# A minibinder against ribosomal protein eL18

The target was large ribosomal subunit protein eL18 from a Euryarchaeota archaeon.

Target sequence: MPIPLKTNPELDRTVRELKALSREHGAPIWRAVAERLAGPRRNWPEVNLSRVARHAPKGSTVVVPGVLLSSGTLSVPITVGAFRASGAARRKVEAAGGHALSLLDFARQHPKGAGVRILG

Starting binder sequence: EKYFADVFKDGDNYYVELYKVENGEFVEIYRVDKKIYEELKEKQKNGGFKSDSEWYYYVKDFIESQ

A model of the two together, with the target as the first chain:
């Protein structure tokens, strides 16, 4: 029988590991992202690909401390990390030659956060 | 309106998260046994779902039927 919980263990672990990464590498961006995710879900950004396309040049790296959604077009390769991404958003990012990553995989690839844009 | 269902394992435990963004979010998270986890993973792979919302409602109905 499913047992309802108050909190998501994957979210809790993600928050903890981002904070650890921030301390390890002196990268305040990962603490900032972790704090956004630890806050109320109603405050999480919901970022469509049209917004990514307006704000992120070709080859850039973007992190969404919330949800990546699929509305709009993306025609240049972008590396994007998000806590959640819809299946359609992932497919569109990859079809444009980019990469849609989990937040932890994204942060591990950019441990100092250099050049990473926060969107949302 | 946006819907997600995530069926995942963390350590020795199994979970289902249902996530709906439309009205400032409604999140349901459940700890489930291994049987439920395995059945949902099999259905996710083989069920032919065309959209995130179709998968979401399947999982939601499944959880509510338990």
């Amino acid at each position: 029988m499913p047992i309802p919980l108050k909190t998501n263990p994957e979210l809790d672990r993600t928050v903890r590991e981002l904070k650890a990464l921030s301390r390890e590498h002196g990268a305040p961006i990962w603490r900032a992202v972790a704090e956004r995710l630890a806050g109320p879900r109603r405050n999480w950004p919901e970022v469509n690909l049209s917004r990514v396309a307006r704000h992120a040049p070709k080859g850039s790296t973007v992190v969404v401390p919330g949800v990546l959604l699929s509305s709009g077009t993306l025609s240049v390769p972008i590396t994007v990390g998000a806590f959640r991404a819809s299946g359609a958003a992932r497919r569109k990012v990859e079809a444009a030659g980019g990469h849609a990553l989990s937040l932890l995989d994204f942060a591990r690839q950019h441990p100092k956060g250099a050049g990473v844009r926060i969107l949302g | 309106e946006k819907y997600f269902a995530d069926v995942f394992k963390d350590g020795d435990n199994y979970y289902v998260e249902l996530y709906k963004v439309e009205n400032g979010e409604f999140v349901e998270i459940y700890r489930v046994d291994k049987k439920i986890y395995e059945e949902l993973k099999e259905k996710q792979k083989n069920g032919g779902f065309k959209s995130d919302s179709e998968w979401y409602y399947y999982v939601k109905d499944f959880i509510e039927s338990q």

Every structure and binding effect described here was inferred by computation, and none was observed in an experiment.

## Beside the target's N-terminal segment

We began in the binder's third strand, where Ile29 to Ala appeared, in the prediction, to impair binding. The isoleucine had lain against the target's Leu5, Thr7 and Asn8, with a backbone hydrogen bond to Leu5. With alanine, the complex could not be modelled reliably. Alanine can make the same backbone bond, so the lost side-chain bulk probably mattered. The starting design remained the parent sequence, our basis for comparison.

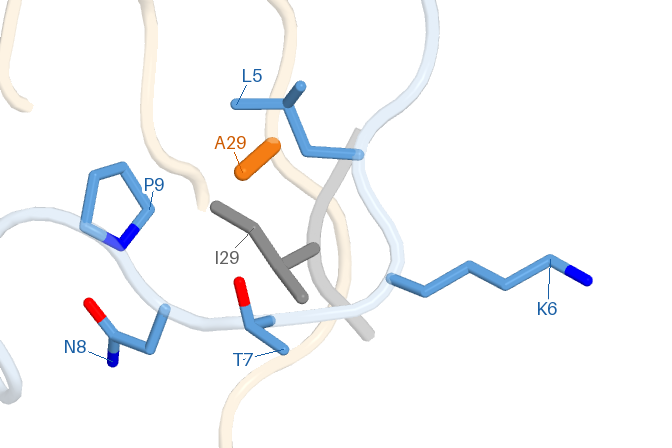
Ile29 to Ala beside target residues Leu5 to Pro9, with the old side chain gray, the new one orange and the target's residues blue. Each close-up shows one of several predicted models, with close polar atoms joined by dashes; only those that persist from model to model count as bonds in the text.

Next came Tyr15 to Val, in the second strand, and of the two designs the better predicted binder was the parent sequence. The tyrosine had covered the target's Leu5 and Pro9, while the variant gave no dependable docking arrangement. Aromatic rings sit well against proline, and valine may have been too short to substitute.

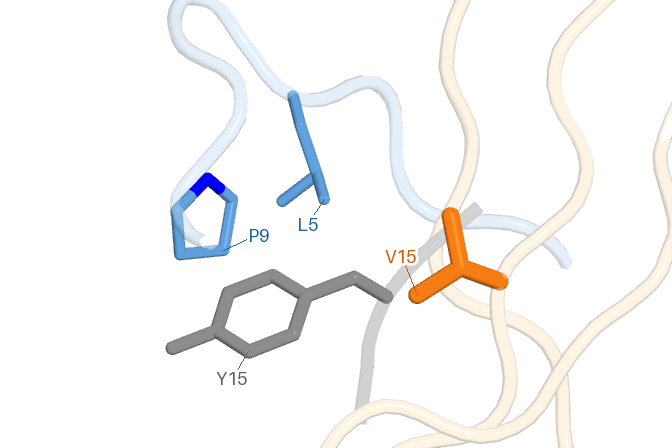
Tyr15 to Val, with the target's Leu5 and Pro9.

## Around the target's arginines and Glu46

The Glu25 to Gln variant was predicted to perform on par with the parent sequence. This loop glutamate had rested against the target's Arg41 and Arg42 and hydrogen-bonded to the Arg42 backbone. Glutamine bonded to the target's Glu46 instead. It looked like an even exchange, and we kept glutamate.

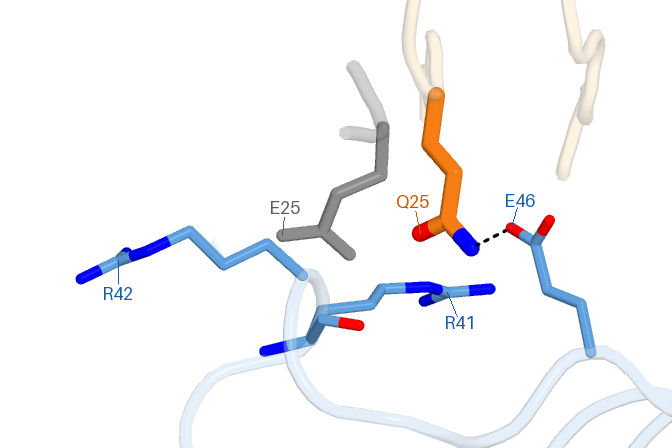
Glu25 to Gln, with the target's Arg41, Arg42 and Glu46.

The predicted effect of Tyr19 to Met, in the second strand, was much stronger binding. Tyrosine had touched the target's Arg41, whereas methionine reached both Arg41 and Arg84. Elsewhere, the binder's Asp52 came against the target's Ser86. A flexible, nonpolar chain can settle along the hydrocarbon stems of arginines, which may have let the surfaces fit more closely. This variant became the parent sequence.

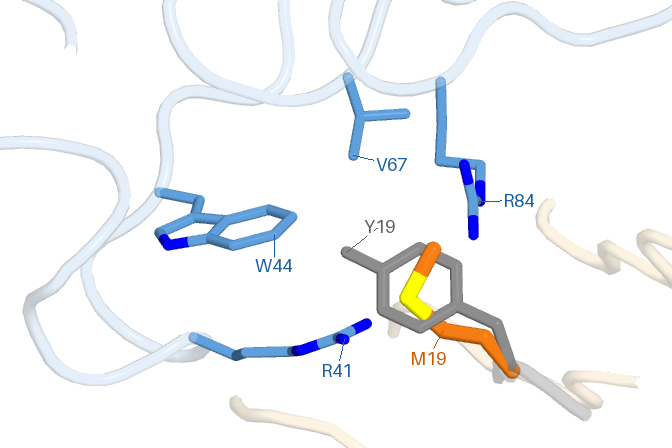
Tyr19 to Met, with the target's Arg41, Trp44, Val67 and Arg84.

In comparison to that parent sequence, the binder carrying Gly11 to Met showed a large loss of predicted affinity. The glycine, in a loop, had made no consistent contact with the target, and the variant yielded no trustworthy complex. Contacts therefore did not explain the loss. Glycine allows backbone angles that other residues resist, so the turn may have depended on it.

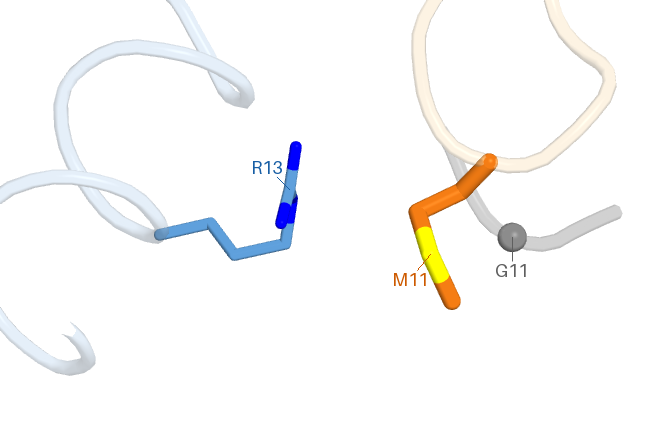
Gly11 to Met, with the target's Arg13.

Asp6 to Phe, in the first strand, was a probable improvement in modelled binding. Aspartate had formed a salt bridge with the target's Arg84, but it also sat near the like charge of the target's Glu10. Phenylalanine kept contact with Arg84 and removed that repulsion. This apparently outweighed losing the salt bridge, along with contacts from the binder's Lys2 to the target's Leu69 and from its Phe4 to the target's Val67 and Arg84. We carried Phe6 forward with Met19.

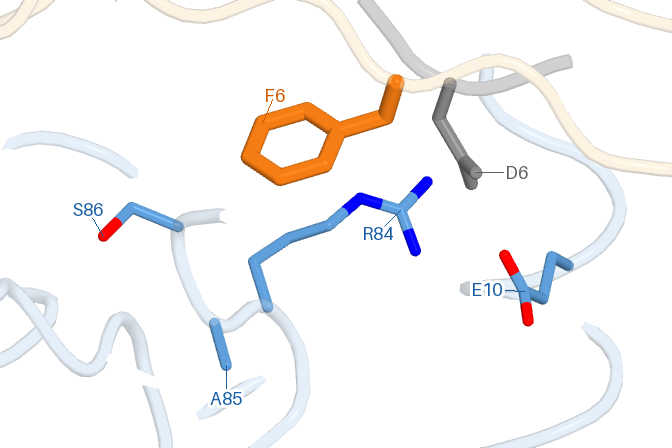
Asp6 to Phe, with the target's Glu10, Arg84, Ala85 and Ser86.

Val21 to Lys, in a loop, appeared to impair modelled binding. Valine had touched the target's Glu46 and Leu69. Lysine made a salt bridge with Glu46 but left Leu69, while the binder's Glu17 gained a hydrogen bond to the target's Asn8. Exposed ion pairs compete with water, and this one perhaps could not repay the lost nonpolar contact.

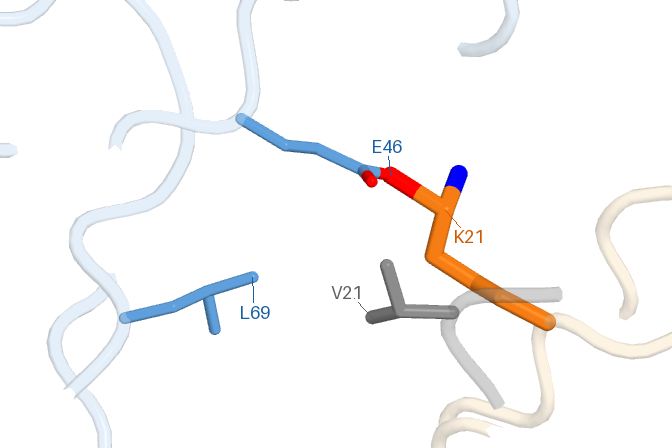
Val21 to Lys, with the target's Glu46 and Leu69.

Between the parent sequence and the Glu25 to Thr variant, neither was the better predicted binder. By now the glutamate had no persistent partner on the target. Threonine hydrogen-bonded to the target's Glu46, and the bond from the binder's Glu17 to Asn8 appeared again. These additions brought no evident benefit, so Glu25 stayed.

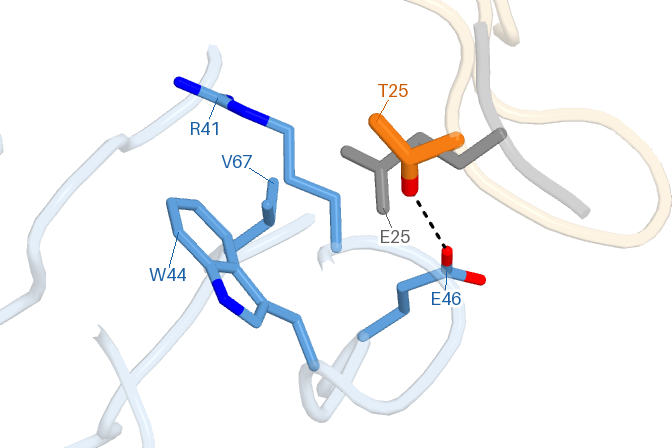
Glu25 to Thr, with the target's Arg41, Trp44, Glu46 and Val67.

The Met19 to Tyr variant, restoring the original residue, was predicted to perform worse than the parent sequence. In this background methionine lay against the target's Val67. Tyrosine kept that contact and added a hydrogen bond to the target's Glu46, and the binder's Glu17 again bonded to Asn8. The extra bonds could not explain a loss, but both comparisons at this position suggested that a pliable chain fitted better than a rigid ring.

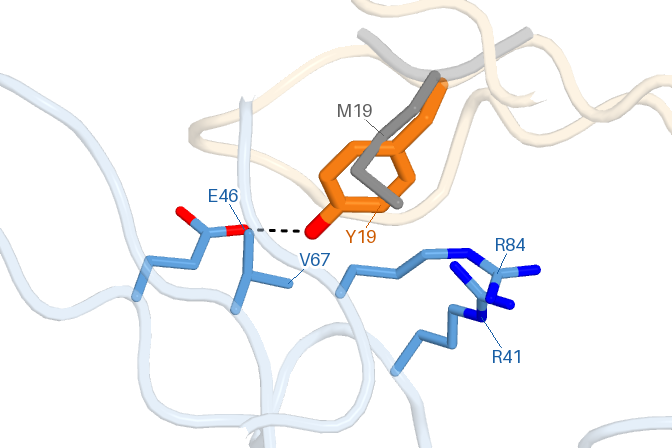
Met19 to Tyr, with the target's Arg41, Glu46, Val67 and Arg84.

## From the target's Pro2 to Asn8

The computed effect of Ile63 to Phe, in the binder's second helix, was weaker binding. Both residues touched the target's Pro2, but with phenylalanine the binder's Ile36 lost its own contact with that proline. The bond from Glu17 to the target's Asn8 appeared here too. The larger ring may have crowded the nonpolar cradle around Pro2.

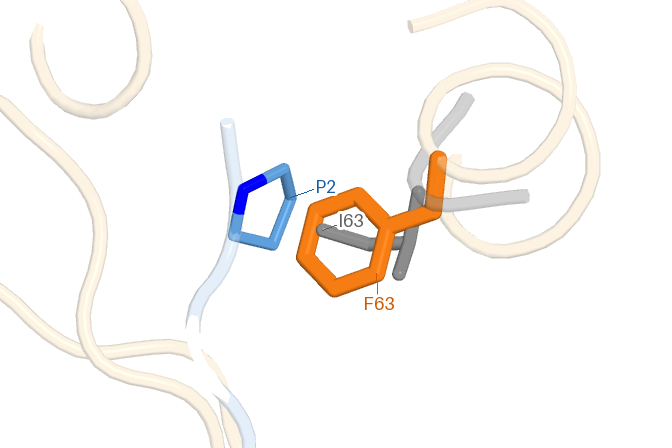
Ile63 to Phe, with the target's Pro2.

Compared with the parent sequence, the binder carrying Ile29 to Val showed essentially no change in predicted affinity. Valine preserved the backbone hydrogen bond to the target's Leu5 and the contact with Asn8, although it no longer nestled against Leu5. Isoleucine and valine are both beta-branched and favor strands, which may be why valine was tolerated where alanine had not been. We retained isoleucine.

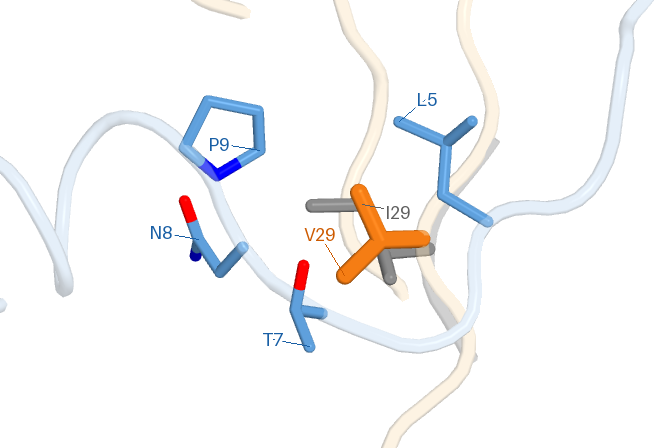
Ile29 to Val, with the target's Leu5, Thr7, Asn8 and Pro9.

Glu17 to Asp, in the second strand, was a probable impairment in the model. Glutamate had formed salt bridges with the target's Arg41 and Arg84. Aspartate held Arg84 and hydrogen-bonded to the target's Asn8, but lost Arg41, while the binder's Val21 gained contact with the target's Val67. The charge was unchanged, so shorter reach or aspartate's poorer fit in strands may have been responsible.

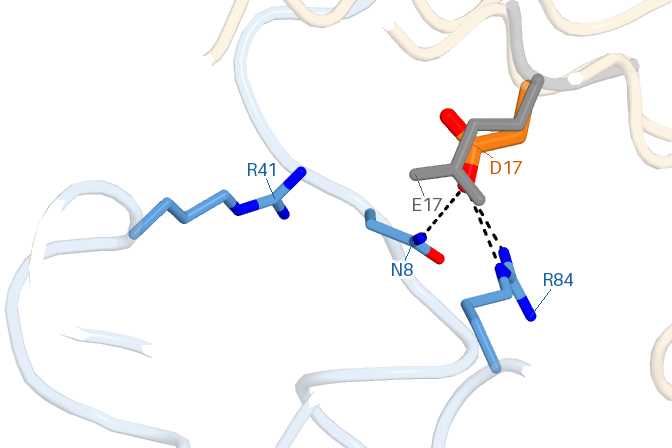
Glu17 to Asp, with the target's Asn8, Arg41 and Arg84.

## The binder's N-terminus and first strand

Phe4 to Leu appeared to improve binding in the model. Phenylalanine had touched the target's Leu69 and Ser86, and leucine kept only Ser86. However, the binder's Glu1 now lay against Leu69 and hydrogen-bonded to the side chain and backbone of the target's Ser70. The smaller residue may have made room for the N-terminus to dock. The binder's Glu17 lost its bridge to Arg41, and its Val21 lost contact with Glu46. Leu4 joined Phe6 and Met19 in the parent sequence.

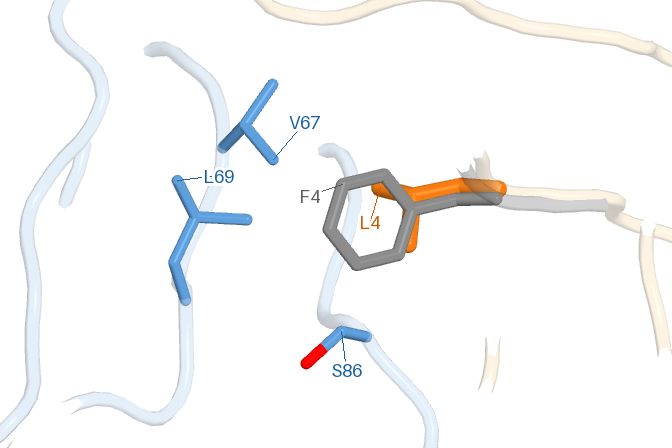
Phe4 to Leu, with the target's Val67, Leu69 and Ser86.

Of the new parent sequence and the Phe6 to Asp variant, the better expected binder was the parent sequence. The ring had rested on the target's Arg84 and Ala85. Aspartate restored the salt bridge with Arg84, but gave up Ala85 and again approached the target's negatively charged Glu10. The binder's Glu17 and Val21 regained Arg41 and Glu46, respectively, yet that was evidently not enough.

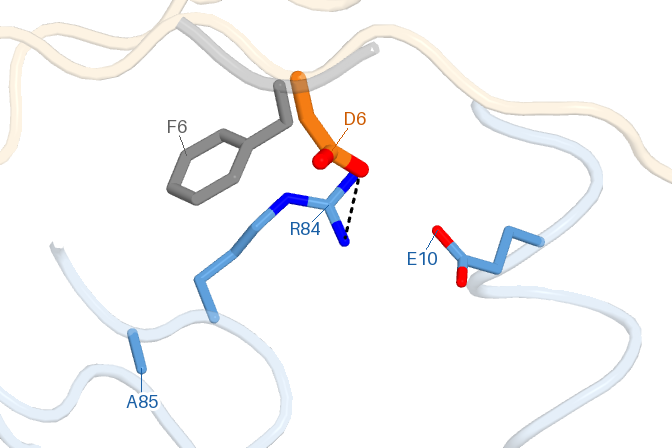
Phe6 to Asp, with the target's Glu10, Arg84 and Ala85.

The Phe6 to Met variant was predicted to perform worse than the parent sequence. Methionine touched the target's Arg84 but not Ala85, while the binder's Val21 picked up the target's Glu46 and Val67. Since methionine is uncharged, avoiding repulsion was probably only part of phenylalanine's advantage. Its broad, flat ring seemed to matter as well.

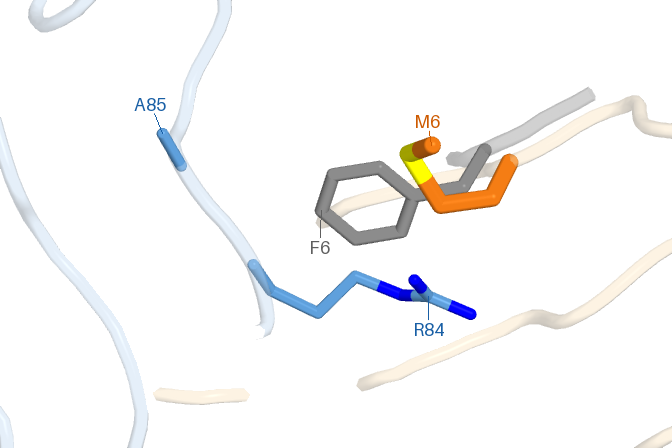
Phe6 to Met, with the target's Arg84 and Ala85.

The expected effect of Glu1 to Leu was that binding became weaker. Glutamate had lain against the target's Leu69, Ser70 and Ser86, hydrogen-bonding to both serines. Leucine made no lasting contact, although the binder's Glu17 recovered its bridge to Arg41. A hydrocarbon side chain cannot accept hydrogen bonds, which plausibly left this end unanchored.

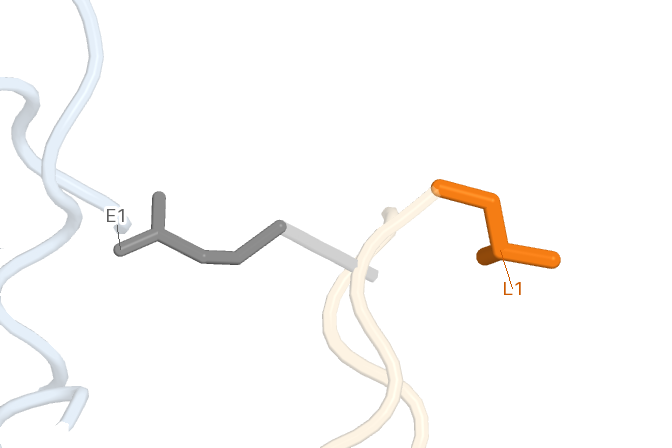
Glu1 to Leu, with the old binder laid onto the new pose and no target residue near enough to draw.

## The binder's third strand and the loop before it

Relative to the parent sequence, the binder carrying Glu25 to Met showed about the same predicted affinity. Glutamate only grazed the target's Arg42, whereas methionine lay against its Arg41, Trp44 and Val67. Like the polar replacements here, it found new contacts without a clear benefit, perhaps because ordering a flexible loop has a cost. We did not keep it.

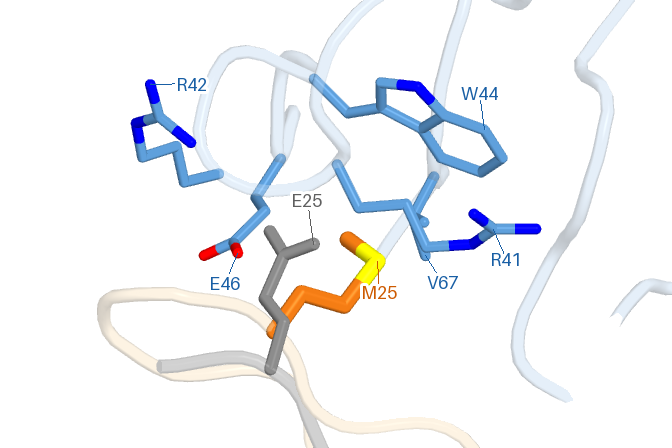
Glu25 to Met, with the target's Arg41, Arg42, Trp44, Glu46 and Val67.

Tyr30 to Trp was a probable wash for predicted binding. Both rings covered the target's Pro2, Ile3 and Pro4. Tyrosine apparently supplied enough aromatic surface already, and it stayed.

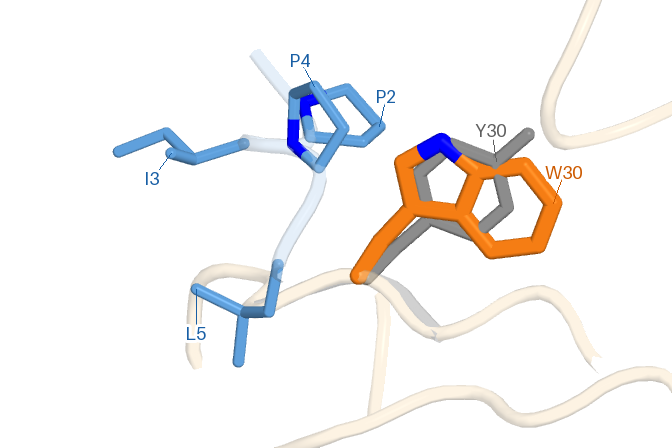
Tyr30 to Trp, with the target's Pro2, Ile3, Pro4 and Leu5.

## The whole interface

The best design carried Phe4 to Leu, Asp6 to Phe and Tyr19 to Met. It was predicted to bind far better than the starting design, with a confidently modelled interface.

Final binder sequence: EKYLAFVFKDGDNYYVELMKVENGEFVEIYRVDKKIYEELKEKQKNGGFKSDSEWYYYVKDFIESQ

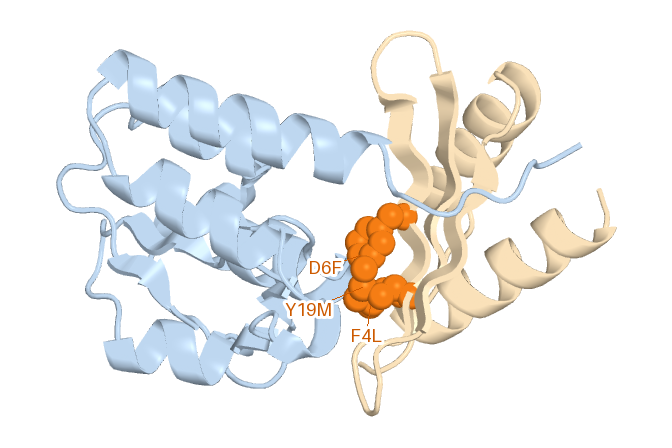
The final complex, with the target pale blue, the binder pale orange and the side chains that differ from the start as orange spheres.

The predictions favored a binder that paired its third strand with the target's N-terminal segment, through backbone bonds from Ile29 to Leu5 and from Arg31 to Ile3. Around that pairing, they favored a beta-branched residue at binder position 29, aromatic rings at 15 and 30, and isoleucine at 63 beside the target's Pro2.

Near the target's Arg41 and Arg84, they favored flexible methionine at binder position 19, phenylalanine at 6 and the full reach of glutamate at 17. Toward the target's Ser70 and Ser86, they favored leucine at 4 with a hydrogen-bonding glutamate at 1. The binder's Asp10 and Asp52 also bonded to the target, at Arg13 and the Gly87–Ala88 backbone respectively, but were never varied.

The predictions argued against trimming position 29 to alanine or 15 to valine, enlarging 63, putting aspartate at 6 or lysine at 21, and giving up the loop glycine at 11. Position 25 was indifferent to every replacement tried. Overall, close fit seemed to count for more than an added hydrogen bond or salt bridge.